# Designing an antibody Fv against a plasmid stabilization protein

The target is a plasmid stabilization protein from Verrucomicrobiae. The binder is an antibody Fv with a heavy chain (HC) and a light chain (LC), each numbered sequentially.

Target sequence: MTYEFHPAAEQEYADAAHWYEDQVEGLGGRFAAAIGQAVMSILKEPGRFQHLGDGLRVFRLNRWPYKLYYGYDQGGSHIRIVCVMHQKRQPEYWMERLRR

Starting design: VH: EVQLVESGGGLVQPGGSLRLSCAASGFLVYFYTIHWVRQAPGKGLEWVASILSSLGLISYADSVKGRFTISADTSKNTAYLQMNSLRAEDTAVYYCARKQGSYLDYWGQGTLVTVSS VL: DIQMTQSPSSLSASVGDRVTITCRASQSVSNYLAWYQQKPGKAPKLLIYSASNRASGVPSRFSGSRSGTDFTLTISSLQPEDFATYYCQQGDTYPLTFGQGTKVEIK

The predicted pose of the binder on its target:
Amino acid sequence: MTYEFHPAAEQEYADAAHWYEDQVEGLGGRFAAAIGQAVMSILKEPGRFQHLGDGLRVFRLNRWPYKLYYGYDQGGSHIRIVCVMHQKRQPEYWMERLRR
Amino acid sequence: EVQLVESGGGLVQPGGSLRLSCAASGFLVYFYTIHWVRQAPGKGLEWVASILSSLGLISYADSVKGRFTISADTSKNTAYLQMNSLRAEDTAVYYCARKQGSYLDYWGQGTLVTVSS
Amino acid sequence: DIQMTQSPSSLSASVGDRVTITCRASQSVSNYLAWYQQKPGKAPKLLIYSASNRASGVPSRFSGSRSGTDFTLTISSLQPEDFATYYCQQGDTYPLTFGQGTKVEIK
Repeated sequence: MTYEFHPAAEQEYADAAHWYEDQVEGLGGRFAAAIGQAVMSILKEPGRFQHLGDGLRVFRLNRWPYKLYYGYDQGGSHIRIVCVMHQKRQPEYWMERLRR
Repeated sequence: EVQLVESGGGLVQPGGSLRLSCAASGFLVYFYTIHWVRQAPGKGLEWVASILSSLGLISYADSVKGRFTISADTSKNTAYLQMNSLRAEDTAVYYCARKQGSYLDYWGQGTLVTVSS
Repeated sequence: DIQMTQSPSSLSASVGDRVTITCRASQSVSNYLAWYQQKPGKAPKLLIYSASNRASGVPSRFSGSRSGTDFTLTISSLQPEDFATYYCQQGDTYPLTFGQGTKVEIK
């Protein structure tokens, strides 16, 4: 099982992590660890988390106000993280990342 | 102010090795993707490698896989490109750049690597 | 890999001319397309991001547009400082790939 981030999702993560680190030293590192654990959970059981249609799924972070949206390839071996989204945002702005 | 400064370029023989450095300021390398992009004399731009240290995401162009290693030392806020088994076609100016979204918003000045017998 | 095919490879133009450079992606890259300007001996400089947004400090004579997998950089009235090489770059999928460049020269 392999994975990648959409380049825009990488940036959403980077901006969030940097913002947390600016608020409290070390907080960005804890956010990074939470994202890493979420990715590991997705890789272990990619079909376990809420399905939104067309292979799109969402992982909700427990202690952070963020969600990871990901595509699970029908071929069964690759995960694409398409958005690292703050829970107060609406999903429409990243829908083009769901490419066919 | 965001800045990137490359260093470590020089003249090296084929089969040799060289390590490039990309010293960053104005942001934390740990949280941002850093890219190496090269440009052979009189030629276009070629993406070489990238690293996002906080998530352990590393990617290489096929032309350098197995020969080049990208890394970072977050305590020095510096990214590195270790280049081994150098070939004449690796001769280029090497730039480091920061990713913002899907584009590279800040670039260093470049460092020249010449691989010649 | 996504190939970016840029045309023309070079052009000659006079100050005041309207210049158009095109870039075609071998598959959809959405709007994750950037344009860079590079002058001799200098690093590339970002001009356009997300296909059509000007980067900070870029003159309004530069504009970008997208039609499907075809992207266009337009310079509405060429100035002396605009003689340079221009590159497109897709940022949708690794490996990141660039067009081969378009050199804009003084006629």

The site is largely helical, taking in target residues from Pro7 to Glu21 and from Gly28 to Gly36. It extends to the strand residues Tyr3, Phe5 and Arg80, the loop residue His6, and a charged stretch near the C-terminus.

All structures and outcomes here come from comparing computed models of the interface, and none is measured. Each mutant is built on the current lead, the best design up to that point.

## The LC edge

Q: LC Ser30 rests against target Glu96 and hydrogen-bonds to it, while LC Thr93 grazes target Pro7 and Arg80. In the model, do LC S30G and T93A together tighten or loosen the complex?

A: They tighten the modelled complex, and both enter the current lead. Gly30 only brushes Glu96, and Ala93 stays as peripheral as the threonine. These contacts do not explain the gain, and neither edit can be credited alone.

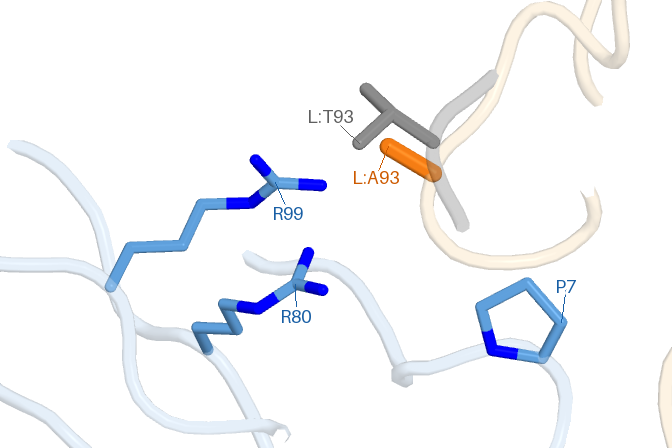
LC T93A beside target Pro7, Arg80 and Arg99, with the old side chain gray, the new one orange and target residues blue. In every panel, a dashed line is a polar contact in that particular model; a bond that most other predictions lack is treated as absent in the text.

## HC contacts along the helix

Q: HC Leu52 lies against target Glu10 and Tyr13. Is the HC L52R mutant predicted to bind less or more avidly than the current lead?

A: Far less avidly, so leucine stays. The model cannot place this mutant reliably, leaving no contacts to read. A long, charged side chain may fit poorly here, even with a glutamate nearby.

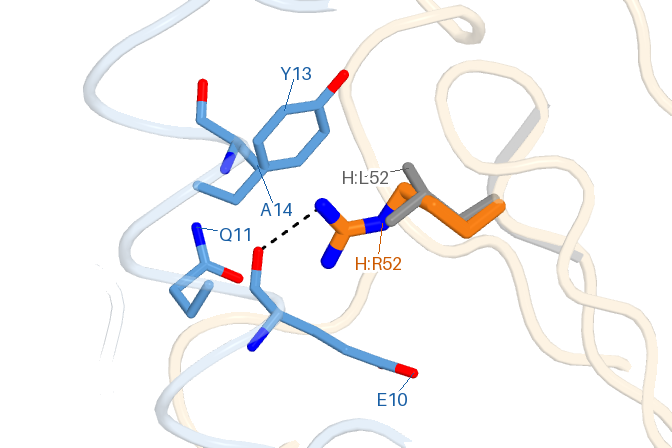
HC L52R with target Glu10, Gln11, Tyr13 and Ala14.

Q: HC Phe31 covers target Ala17, His18, Glu21, Gly28 and Gly29. In which direction does HC F31S push predicted binding?

A: Downward. Serine reaches only His18, and HC Tyr32 loses target Ala14. Small alanine and glycine residues probably leave a shallow surface that takes a broad ring to fill.

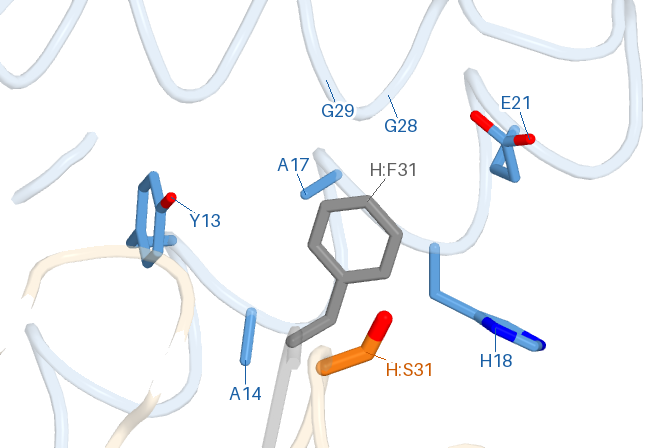
HC F31S with target Ala17, His18, Glu21, Gly28 and Gly29.

Q: HC F31Y adds a hydroxyl to the ring covering that same patch. Is it predicted to help, hurt or be neutral?

A: Roughly neutral, and the current lead keeps phenylalanine. Tyrosine retains most of the packing and hydrogen-bonds to target Glu21 and the Gly29 backbone. The new bonds may only repay the cost of removing water from these polar groups.

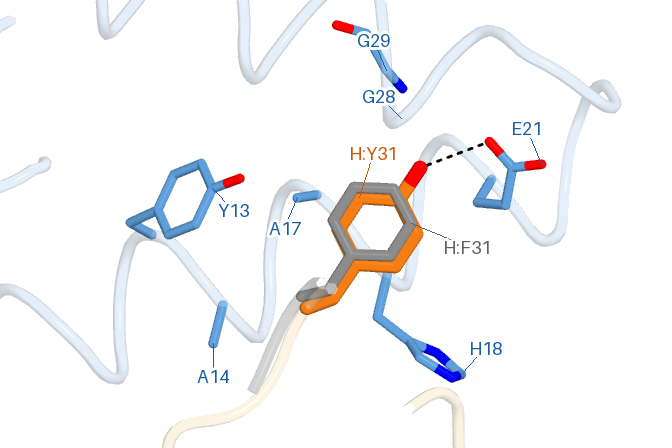
HC F31Y with target Ala17, His18, Glu21, Gly28 and Gly29.

## The CDR-L3 rim

Q: LC Ala93 makes glancing contact with target Pro7 and Arg80. Is the LC A93S mutant a stronger or weaker predicted binder than the current lead?

A: Neither; it is about on par, and alanine stays. Serine sits just as lightly on both residues, which suggests that this side chain contributes little directly.

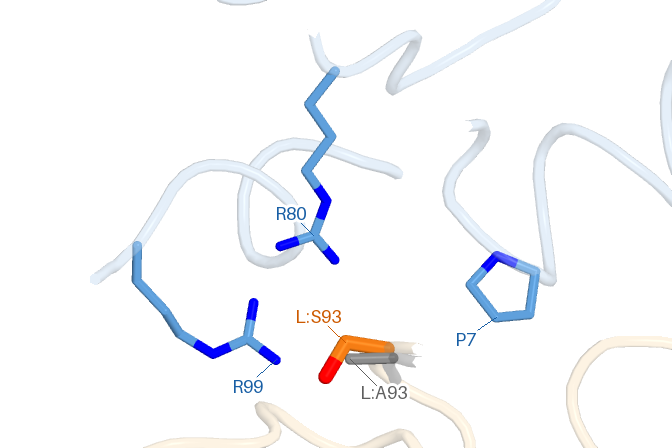
LC A93S near target Pro7, Arg80 and Arg99.

## CDR-H1 and CDR-H2

Q: HC Tyr32 leans on target Ala14 and His18. In the model, is complex formation favoured or disfavoured by HC Y32L?

A: Disfavoured, so tyrosine stays. Leucine keeps Ala14 but misses His18. Its branched shape may sit awkwardly against the helix, so the lost contact need not be the cause.

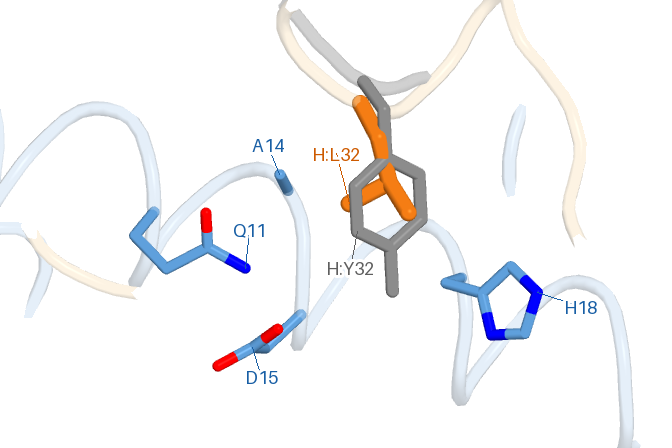
HC Y32L with target Gln11, Ala14, Asp15 and His18.

Q: HC Leu55 nestles among target Phe5, Tyr13 and Ile35, and its backbone hydrogen-bonds to target Tyr3. Does HC L55F tighten or loosen the modelled complex?

A: It tightens the modelled complex and joins the current lead. Phenylalanine keeps the hydrophobic neighbours and reaches target Gly36, though the Tyr3 bond goes. The larger ring probably fills this nonpolar pocket better. Contacts also change elsewhere: HC Leu52 and Ser54 lose their packing against Tyr13, while LC Tyr32 gains a hydrogen bond to target His6.

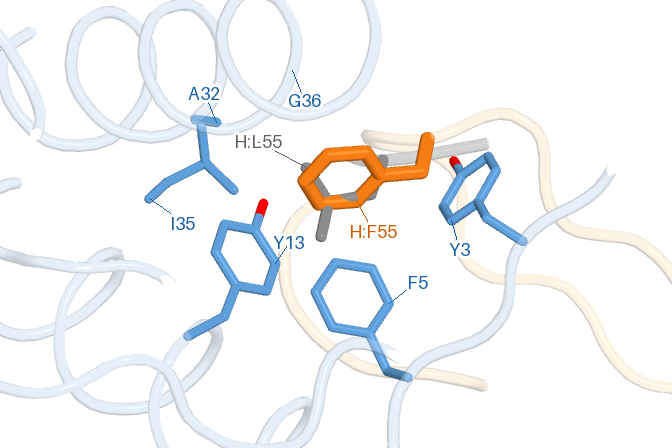
HC L55F among target Tyr3, Phe5, Tyr13, Ile35 and Gly36.

Q: HC Phe55 now contacts target Phe5, Tyr13, Ile35 and Gly36. Is the HC F55Y mutant expected to bind less or more avidly than the current lead?

A: Far less avidly in the prediction, so phenylalanine stays. Tyrosine meets the same residues, but the binder shifts, drawing HC Phe31 off target Gly28 and Gly29 and HC Tyr32 off target Ala14. The pocket likely lacks either room or a polar partner for the hydroxyl.

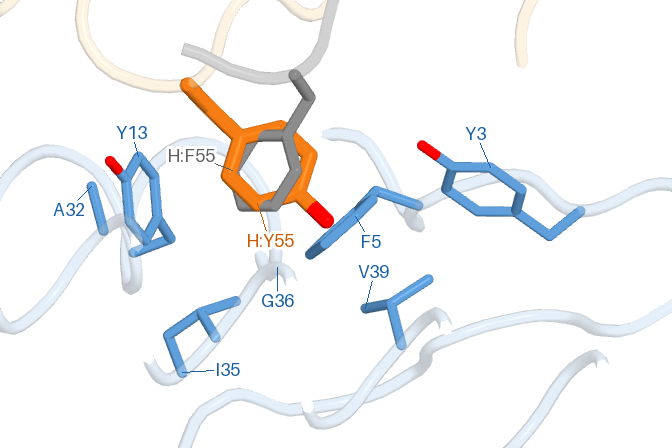
HC F55Y among target Phe5, Tyr13, Ile35, Gly36 and Val39.

Q: HC Leu57 lies across the target strand at Tyr3 and Phe5. In which direction does HC L57P push predicted binding?

A: Downward, and the edit is dropped. Proline touches both residues, yet the binder moves and CDR-H1 again loses target Ala14, Gly28 and Gly29. Proline's constrained backbone may reshape CDR-H2 enough to disturb the neighbouring loop's fit.

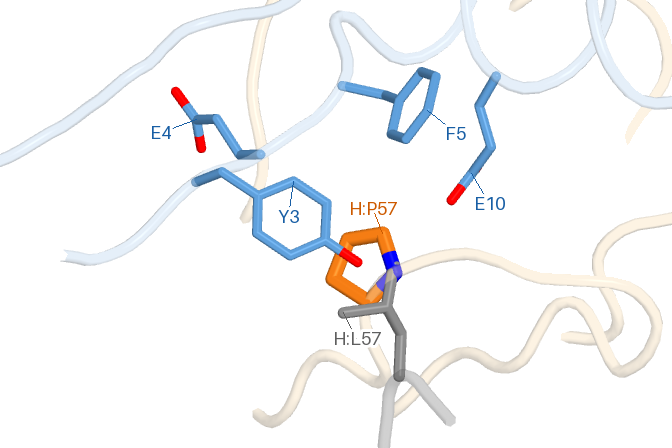
HC L57P with target Tyr3, Glu4, Phe5 and Glu10.

Q: In the current lead, HC Tyr32 contacts target Ala14 and His18 and hydrogen-bonds to Asp15. Is HC Y32A predicted to help, hurt or be neutral?

A: About neutral, and tyrosine is retained. Alanine makes no lasting contact, but the binder resettles, bringing HC Leu52 onto target Tyr13 and Ala14, which may compensate. The ring thus appears dispensable, and the penalty for Y32L more likely reflects leucine's own fit.

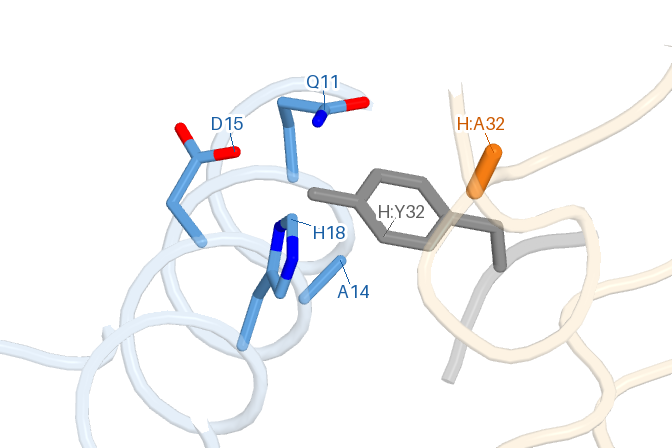
HC Y32A with target Gln11, Ala14, Asp15 and His18.

## CDR-H3 and its neighbours

Q: HC Lys99 lies against target Glu10 and forms a salt bridge with it. Is the HC K99N mutant a stronger or weaker predicted binder than the current lead?

A: Weaker, so lysine stays. Asparagine hydrogen-bonds to target Gln11 instead, and HC Tyr32 loses target Ala14 and Asp15. The lost charge pair and the disturbed CDR-H1 contacts may both contribute.

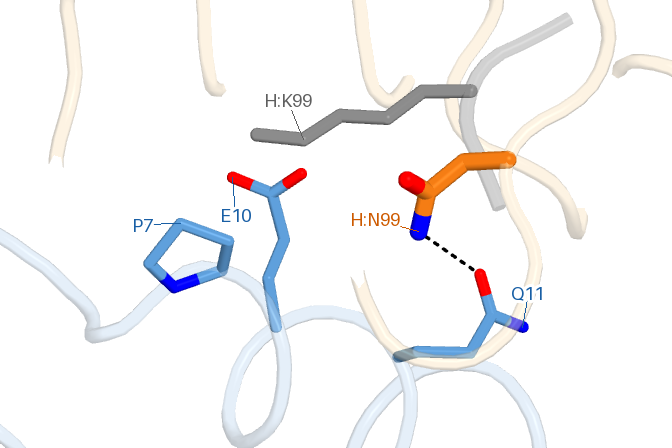
HC K99N beside target Pro7, Glu10 and Gln11.

Q: HC Gln100 sits against target Gln11 and hydrogen-bonds to it. In the model, is complex formation favoured or disfavoured by HC Q100E?

A: Favoured, and the edit enters the current lead. Glutamate hardly reaches Gln11, and the backbone bond from HC Gly101 to that residue also disappears. However, HC Tyr32 gains packing against target Gln11 and Asp15, and HC Leu52 regains target Tyr13. The benefit is probably indirect, arising from how the neighbours settle.

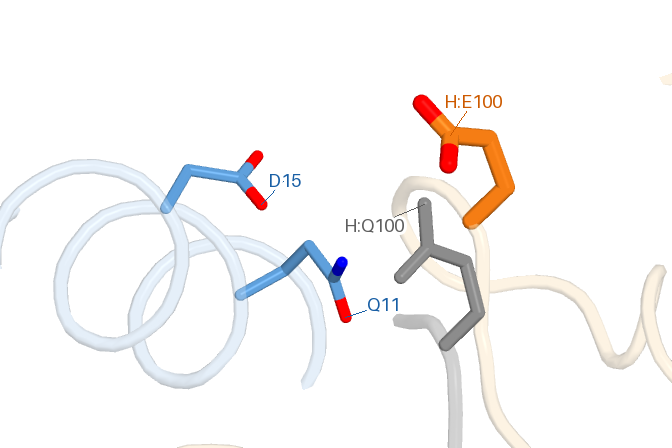
HC Q100E near target Gln11 and Asp15.

Q: HC Ser102 hydrogen-bonds to the backbone of target Ala8. Does HC S102A tighten or loosen the modelled complex?

A: Neither; predicted binding is about the same, and serine stays. Alanine rests against target Pro7 and Ala8, so a little nonpolar contact seems to replace the bond.

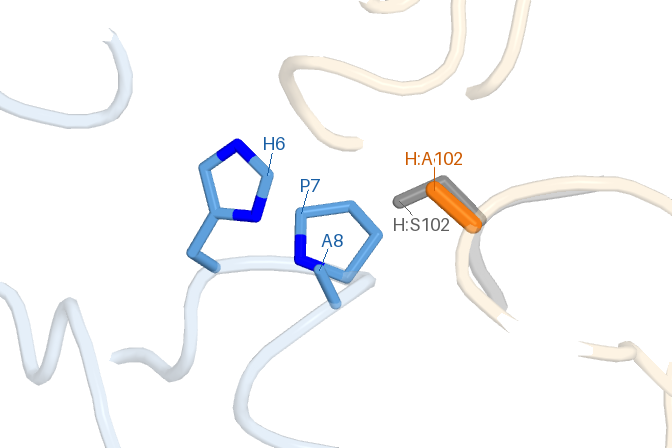
HC S102A beside target His6, Pro7 and Ala8.

Q: HC Leu28 touches target His18 and bonds to it through its backbone. HC Lys99 contacts target Pro7 and Gln11, pairs with Glu10 and makes a backbone hydrogen bond to Gln11. With both HC L28S and K99T, is the mutant predicted to bind less or more avidly?

A: About equally avidly, and neither edit is kept. Ser28 has no stable contact, while Thr99 hydrogen-bonds to Gln11 through both side chain and backbone. The salt bridge therefore seems inessential in this setting, although the two edits' effects cannot be separated.

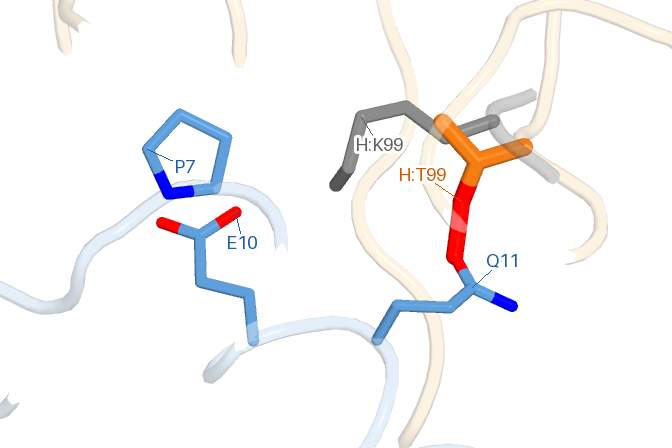
HC K99T beside target Pro7, Glu10 and Gln11.

Q: HC Leu52 presses against target Glu10 and Tyr13, while HC Arg98 only skims target Gln11. In which direction do HC L52K and R98E together push predicted binding?

A: Sharply downward, and both are discarded. No dependable bound arrangement emerges. The resemblance to L52R suggests that position 52 tolerates long cationic side chains poorly, but the charge reversal at 98 could also be responsible.

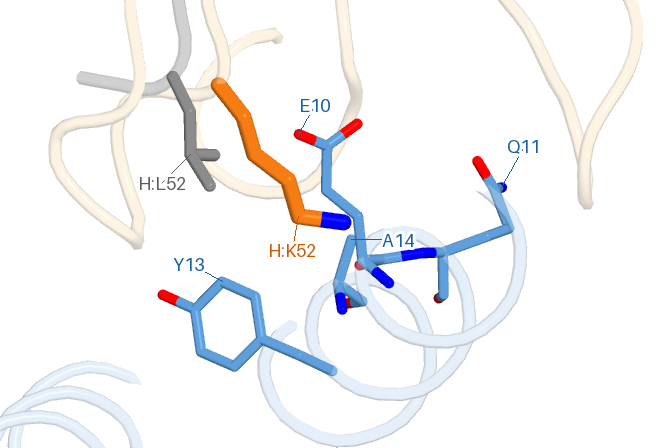
HC L52K laid onto the earlier design's pose, with target Glu10, Gln11, Tyr13 and Ala14.

## The whole interface

The best design carries LC S30G, LC T93A, HC L55F and HC Q100E. It is predicted to be far better than the start, and its interface is modelled with confidence.

Final design: VH: EVQLVESGGGLVQPGGSLRLSCAASGFLVYFYTIHWVRQAPGKGLEWVASILSSFGLISYADSVKGRFTISADTSKNTAYLQMNSLRAEDTAVYYCARKEGSYLDYWGQGTLVTVSS VL: DIQMTQSPSSLSASVGDRVTITCRASQSVGNYLAWYQQKPGKAPKLLIYSASNRASGVPSRFSGSRSGTDFTLTISSLQPEDFATYYCQQGDAYPLTFGQGTKVEIK

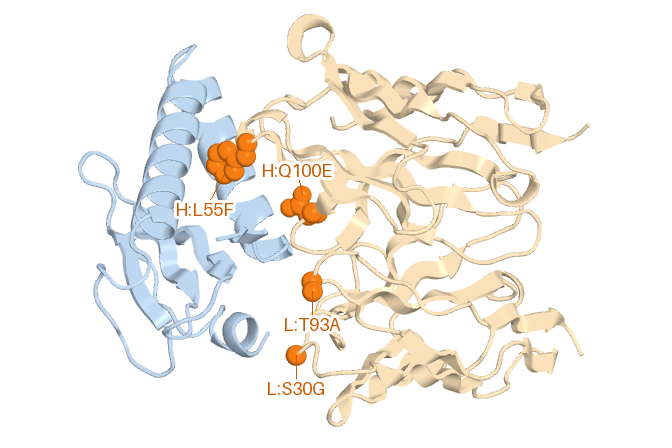
The final complex, with the target pale blue, the binder pale orange and side chains that differ from the start as orange spheres.

The predictions favour a nonpolar HC core: an aromatic ring at 31 over target Ala17 and Gly28, leucine at 52 against target Tyr13, phenylalanine at 55 between target Phe5, Tyr13 and Ile35, and leucine at 57 on the strand. Around this core, HC Thr33 and LC Tyr94 hydrogen-bond to target Glu10, and LC Tyr32 and Asp92 engage target His6, although no mutant tests these positions.

At the margins, the predictions favour glutamate at HC 100 and the pairing of LC Gly30 with Ala93. Either alanine or serine serves at LC 93 and HC 102, so an extra hydrogen bond is no guarantee of a gain. On the HC, they argue against long cationic residues at 52 and tyrosine at 55 above all, and also against serine at 31, leucine at 32, proline at 57 and asparagine at 99.